Side-chain substitutions in a minibinder designed against TdcF

The target is the TdcF protein of Gammaproteobacteria. Its site combines a helical surface with neighbouring loops and is addressed here by a 64-residue minibinder.

Target sequence: MNKTVKKSILVAAAAALFSANSFAEVTRHALPNNNPFPISRAVEVTPDTTLIFHAGMTPGPVNPDAEKGSREYYGDTETQALSVFKRLESSFKDLGVDFGDVVKMQVFMVGDPTMDGKMDFGGFMKAYTKYFGTKEQPNKPSRSAFQIAGLAGGPNMLIEIEVVLAKPE

Starting binder sequence: DENQLYTLAPFENKETGRYEYLLERGGKEYLWSLEDEGAKEITDPEERAKVLKAIADSIIEEEN

This is the structural model for those sequences.
């Protein structure tokens, strides 16, 4: 192979490597030590990826005929989390994304009076694991979940979920 | 991905009194609860049968 052909091959290989390195990517880093908790330790997003910062989503009524804002109107934390995820699903469809595109999640929970004023983390987790880490949708966001004093919808609104998504190309 | 951990079923386990999770990685199954630091592999067929029954019972109660 003469020098001119070797130079052309080297330039083409370099261009291909440069072009491959310019793709938008999302890299999900697992928790260490085979930790079974269904979140990512970190989610790495390349600079050329479109990010969608979604507003916090609150639940709708499970029982719309009940007194507005009552316990019966919203249900427990699991029921409210399912409502939030169904409402997020509808919004995601309009935005051209889905649950597999979520890279960051914050979960704001209010203490449940029936649980001695403690957040119902187990109830949230039951809903969450129907949408994340399943065979159908295996991707997991980085996530914070914690108790707050209250939400704008009154004392029986027990959860709000805010997400960031990395839009696929 | 054979290294990917999946949640197959969250459920209320009435025998243990806990919320538990049936997990899978690489064709192996594990039982885990939020109170545990690590998941326990299910290797006993009798244990597996009890877990599957508890999951089925949990689904029936949720629908009622």
């Amino acid at each position: 192979m003469n020098k001119t052909v070797k130079k052309s091959i080297l330039v083409a290989a370099a261009a291909a490597l440069f072009s491959a390195n310019s793709f938008a990517e999302v890299t999900r880093h697992a928790l260490p030590n085979n930790n079974p908790f269904p979140i990512s330790r970190a989610v790495e997003v390349t600079p050329d990826t479109t990010l969608i910062f979604h507003a916090g989503m609150t639940p709708g009524p499970v029982n719309p005929d009940a007194e507005k804002g009552s316990r019966e109107y919203y249900g427990d934390t699991e029921t409210q989390a399912l409502s939030v995820f169904k409402r997020l699903e509808s919004s995601f469809k309009d935005l051209g994304v889905d649950f597999g595109d979520v890279v960051k999640m914050q979960v704001f929970m209010v203490g449940d009076p029936t649980m001695d004023g403690k957040m119902d983390f187990g109830g949230f987790m039951k809903a969450y694991t129907k949408y994340f880490g399943t065979k159908e949708q295996p991707n997991k966001p980085s996530r914070s979940a914690f108790q707050i004093a209250g939400l704008a919808g009154g004392p029986n609104m027990l959860i709000e979920i805010e997400v960031v998504l990395a839009k696929p190309e | 991905d054979e290294n990917q951990l999946y949640t197959l079923a969250p459920f209320e386990n009435k025998e243990t009194g806990r919320y538990e999770y049936l997990l899978e990685r690489g064709g192996k199954e594990y039982l885990w609860s939020l109170e545990d630091e690590g998941a326990k592999e299910i290797t006993d067929p009798e244990e597996r049968a009890k877990v599957l029954k508890a999951i089925a019972d949990s689904i029936i109660e949720e629908e009622n």

The helical part of the site runs mainly from Phe121 to Lys130, while the loops include Asn34 to Pro38 and Gly133 to Lys140. All structures and outcomes below are computational predictions, with no laboratory measurement behind them. Each variant is made from, and compared with, the working design, meaning the best sequence so far.

Tyr21Thr alters a residue on the binder's second strand that rests against target Thr129. The variant scores below the starting design. It cannot be placed reliably on the target, perhaps because threonine is too short to reach the helix.

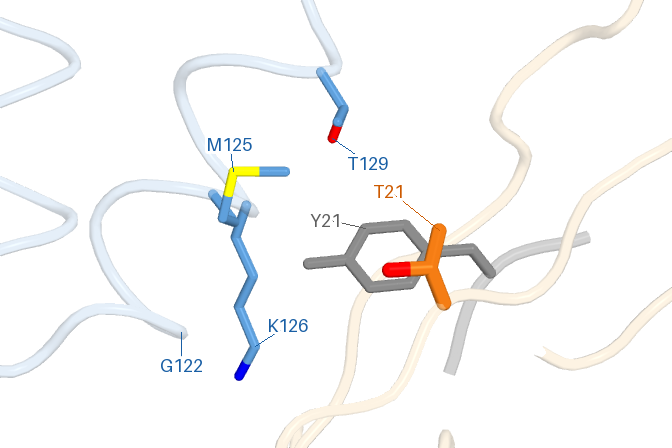
Tyr21Thr near target Met125, Lys126 and Thr129, with the old side chain gray, the new one orange and target residues blue. Each close-up shows one of several predicted models, with close polar atoms joined by dashes; a bond that most other predictions lack is treated as absent in the text.

Leu5Trp replaces a loop leucine that touches target Pro36 and forms a backbone hydrogen bond with Lys140. It scores far above the starting design and becomes the working design. Tryptophan keeps both contacts and also lies against target Asn34, hydrogen bonding to it. The indole's broad face and NH donor probably suit this partly polar loop.

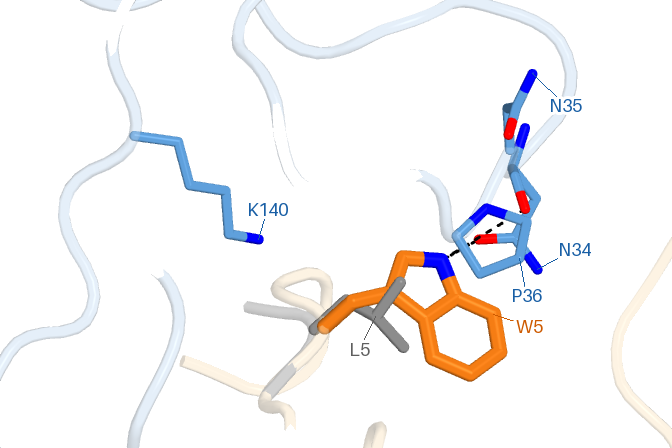
Leu5Trp beside target Asn34, Pro36 and Lys140.

On the first strand, Tyr6Trp enlarges a ring that contacts target Lys135 and Pro138. The substitution is predicted to be damaging. Tryptophan retains Lys135 but loses Pro138, suggesting a poorer fit to this loop despite contacts gained elsewhere.

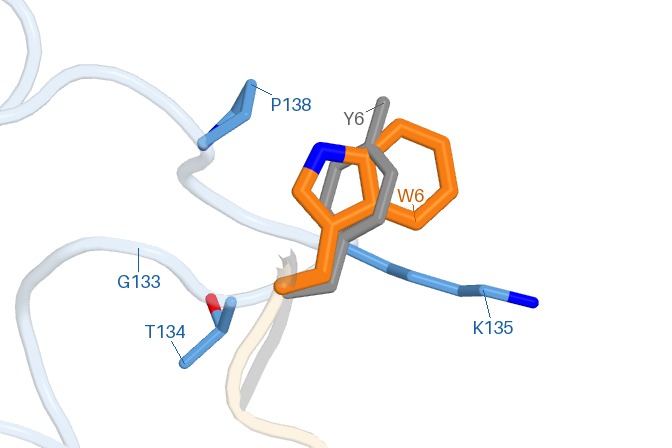
Tyr6Trp with target Lys135 and Pro138.

Tyr6Thr shortens the same residue and comes with Leu23Arg, at a second-strand leucine touching target Pro36. Together they score below the working design. Threonine meets target Thr134, Lys135 and Pro138, while arginine trades packing for a hydrogen bond to the Pro36 backbone. Lost nonpolar surface at either position could be responsible.

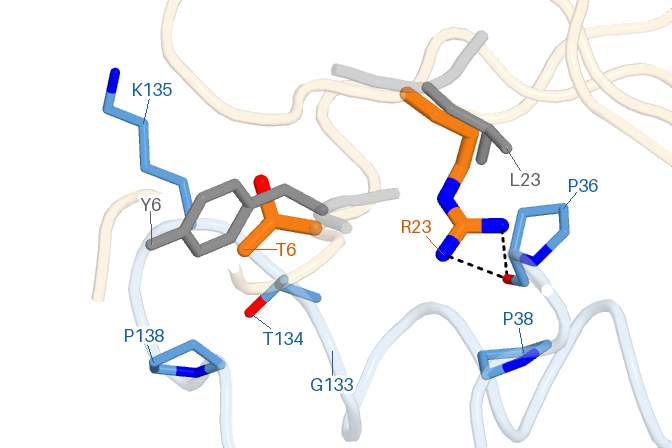
Tyr6Thr and Leu23Arg with target Pro36, Thr134, Lys135 and Pro138.

Tyr21Trp puts a larger ring in place of the tyrosine lying on target Thr129. It is predicted to be strongly advantageous and is carried forward. Tryptophan spreads across target Met125, Lys126 and Thr129 and hydrogen bonds to the threonine. Wider coverage of the helix, with a polar anchor, is the likely benefit.

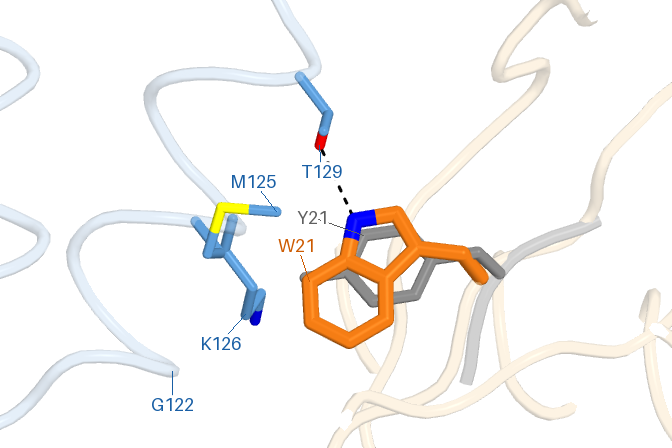
Tyr21Trp against target Met125, Lys126 and Thr129.

On the third strand, Trp32Val removes a ring that covers target Pro36, Phe37 and Pro38. The variant scores far below the working design. Valine reaches only Pro36, and binder Leu8 and Leu34 lose contacts too, so the large ring appears to help seat the binder as a whole.

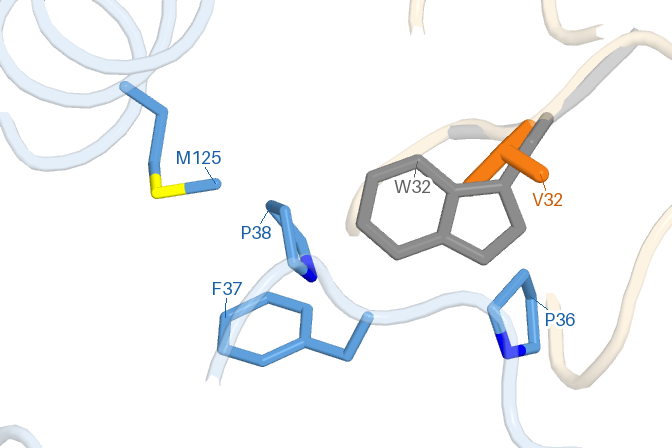
Trp32Val beside target Pro36, Phe37 and Pro38.

Pro10Ser changes a first-strand proline lying against target Lys126 and Lys130. It is predicted to be tolerated, with no clear gain, and proline stays. Serine touches only Lys126, which suggests that a small residue here can do without the Lys130 contact.

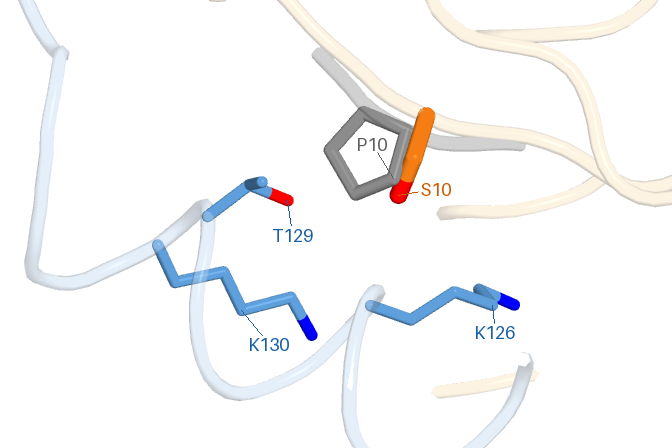
Pro10Ser with target Lys126, Thr129 and Lys130.

Trp21Phe trims the ring that spans target Met125, Lys126 and Thr129. This variant scores below the working design. Phenylalanine still meets Met125 and Thr129 but gives up Lys126 and the hydrogen bond, consistent with a preference for both the size and the donor of tryptophan.

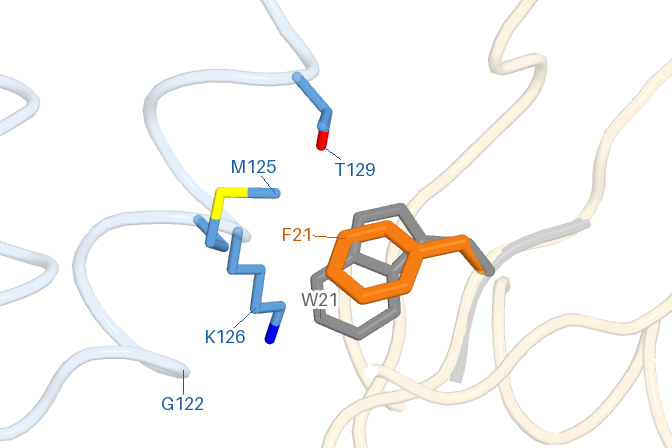
Trp21Phe against target Met125, Lys126 and Thr129.

Glu12Lys, at a first-strand residue with no lasting target contact, is paired with Leu34Ile, at a binder loop residue touching target Phe121 and Met125. The pair scores above the working design, and both substitutions are kept. Lysine only grazes target Lys126, and isoleucine has the same partners as leucine. The contacts do not explain the gain, and neither substitution can be credited alone.

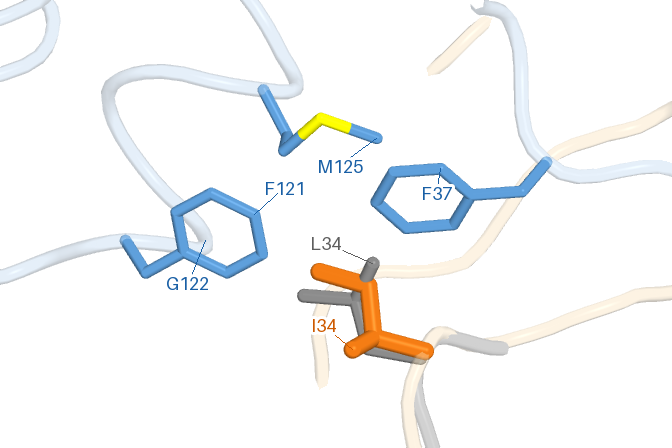
Leu34Ile near target Phe37, Phe121 and Met125.

Pro10Thr replaces the proline beside target Lys126 and Lys130, while Glu24Arg changes a second-strand glutamate that forms a salt bridge with target Lys135. The combination is predicted to be severely damaging. Threonine keeps Lys126 and hydrogen bonds to target Thr129, but arginine finds no stable partner, and binder Leu8 also parts from Lys135. Charge reversal beside that lysine is a plausible cause, although threonine may contribute.

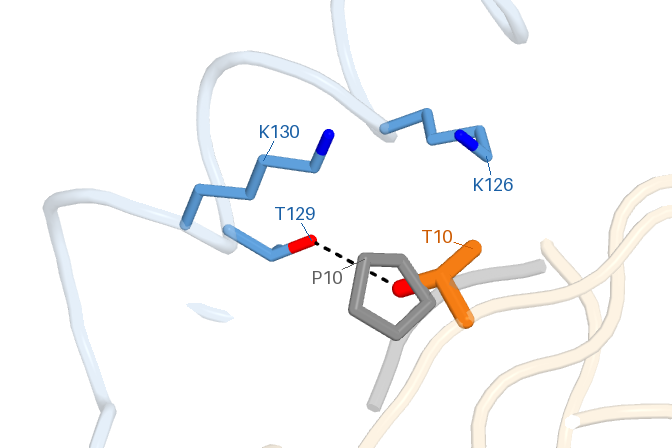
Pro10Thr with target Lys126, Thr129 and Lys130.

Phe11Tyr adds a hydroxyl to a first-strand ring that just brushes target Lys126. The variant scores about level with the working design and is not adopted. Tyrosine is equally peripheral, so its hydroxyl probably has little to engage.

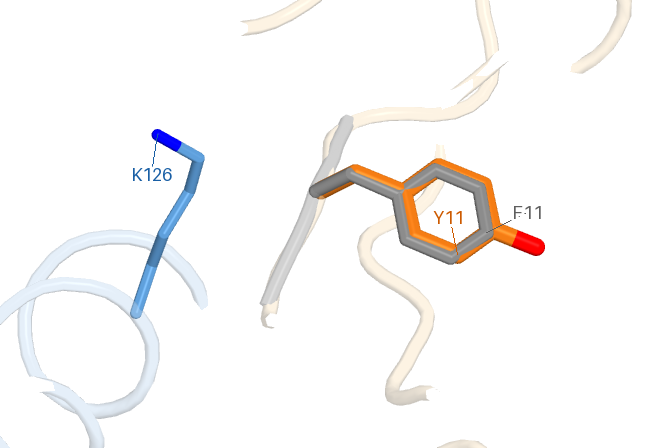
Phe11Tyr near target Lys126.

Pro10Val and Glu62Lys change two residues that contact target Lys126 and Lys130, the proline by packing and the glutamate, on the binder's helix, by salt bridges. Glu62 also lies near the like-charged target Glu78. The result scores far below the working design. No dependable arrangement of the complex emerges. Repulsion from the target lysines and a poor fit of the branched valine are both possible reasons.

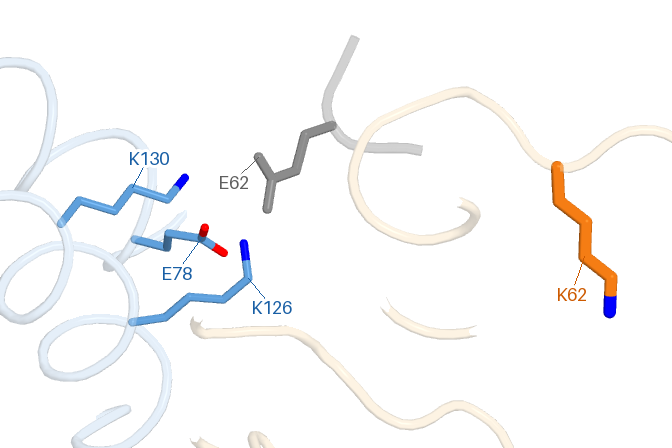
Glu62Lys, overlaid on the earlier design's pose, with target Glu78, Lys126 and Lys130.

Pro10Ile exchanges only the proline that meets those two lysines. It is predicted to be highly damaging. The binder's placement is uncertain, leaving no contacts to interpret. Since serine is tolerated, the trouble probably lies in isoleucine's bulk and branching more than in the loss of proline.

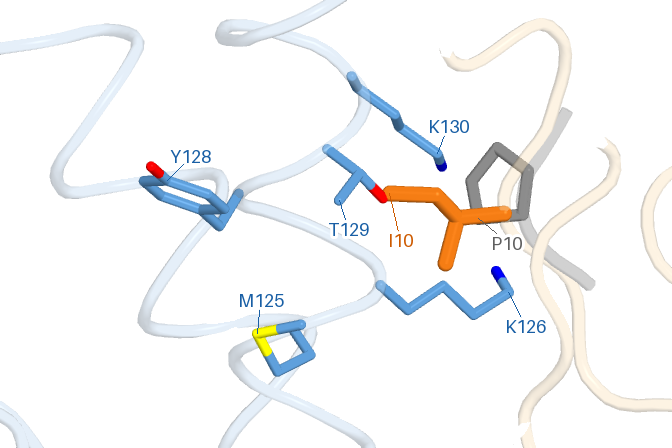
Pro10Ile, overlaid on the earlier design's pose, with target Lys126, Thr129 and Lys130.

Pro10Trp replaces the same proline, and Glu24Asp shortens the acid paired with target Lys135. This variant falls far below the working design. Aspartate preserves the salt bridge, while the new tryptophan extends over target Gly122, Met125, Lys126 and Thr129. Binder Tyr19 loses its contacts with target Gly123 and Lys126, and binder Trp21 loses its hydrogen bond. The ring may be displacing its neighbours, though its effect cannot be separated from that of aspartate.

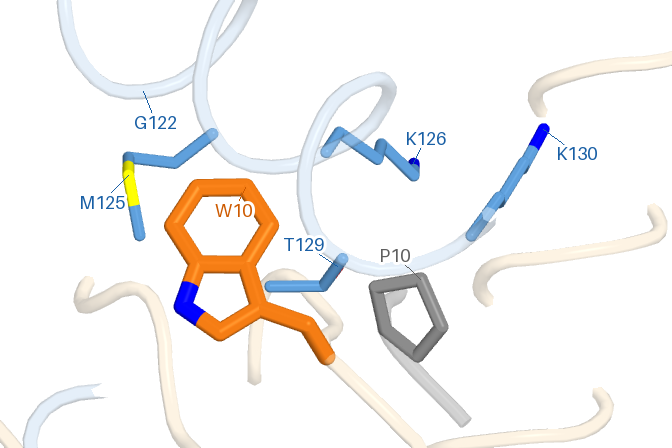
Pro10Trp against target Gly122, Met125, Lys126 and Thr129.

Gln4Glu alters a loop residue in marginal contact with target Pro138 and Lys140. It comes with Thr7Tyr, at a first-strand residue that touches target Thr129 and shares a backbone hydrogen bond with Gly133. The pair is predicted to be damaging. Glutamate gains a salt bridge to target Lys140, and tyrosine keeps the threonine's contacts while reaching target Pro36, Pro38 and Lys140. Binder Pro10 slips from target Lys130, but the contacts offer no clear explanation.

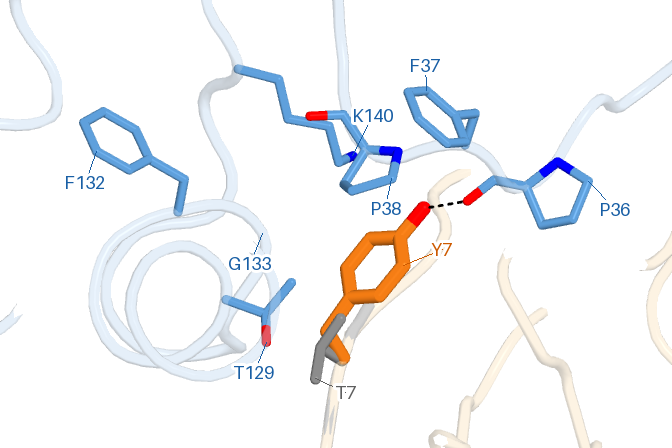
Thr7Tyr among target Pro36, Pro38, Thr129, Gly133 and Lys140.

Pro10Tyr, made alone, sets an aromatic ring where proline meets target Lys126 and Lys130. It scores below the working design. Tyrosine covers target Gly122, Met125, Lys126 and Thr129, while binder Trp21 shifts toward target Phe37 and Pro38, losing Met125 and its hydrogen bond to Thr129. A large residue at position 10 seems to compete with Trp21 for the helix.

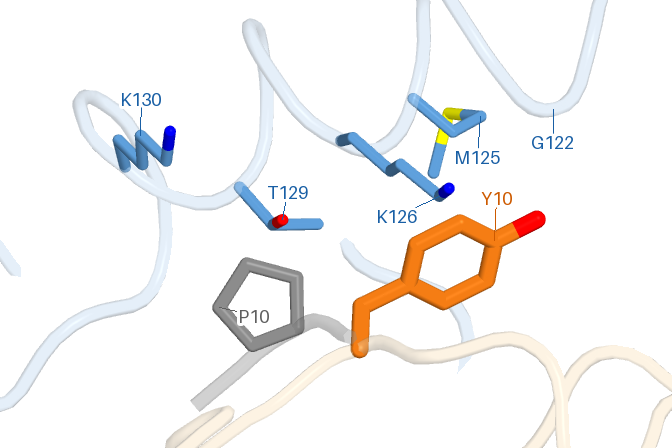
Pro10Tyr against target Gly122, Met125, Lys126 and Thr129.

The best design overall carries Leu5Trp, Glu12Lys, Tyr21Trp and Leu34Ile. It scores far above the starting design, and its interface is predicted with confidence.

Final binder sequence: DENQWYTLAPFKNKETGRYEWLLERGGKEYLWSIEDEGAKEITDPEERAKVLKAIADSIIEEEN

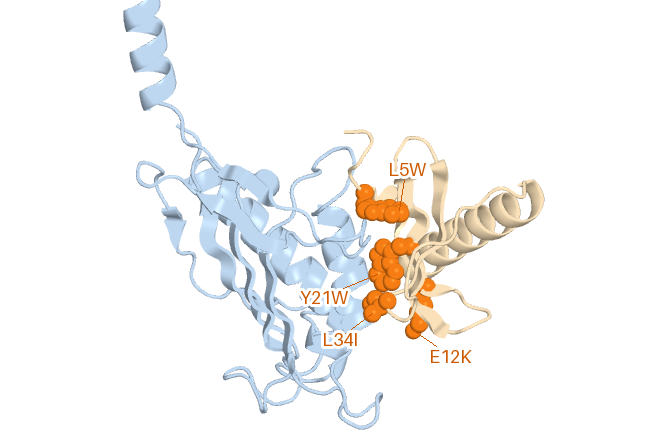
The final complex, with the target pale blue, the binder pale orange and side chains that differ from the start shown as orange spheres.

Against this target, the predictions favor an interface built on three binder tryptophans: Trp5 on target Asn34 and Pro36, Trp21 on Met125 and Thr129, and Trp32 across Pro36 to Pro38. The first two combine broad packing with a hydrogen bond. Around them, the favored binder keeps Tyr6 against target Lys135 and Pro138, Thr7 paired through its backbone with target Gly133, and an aliphatic residue at position 34 against target Phe121 and Met125. It also offers acids to the target's lysines, Glu24 to Lys135 and Glu62 to Lys126 and Lys130, although neither acid is varied alone.

The predictions also favor keeping binder position 10 small, as proline or serine. They disfavor smaller side chains at positions 21 and 32, tryptophan at position 6 and, less certainly, positive charge in place of the two acids. Added bulk is best avoided where it displaces a well-placed neighbour, even when the new side chain touches more of the target.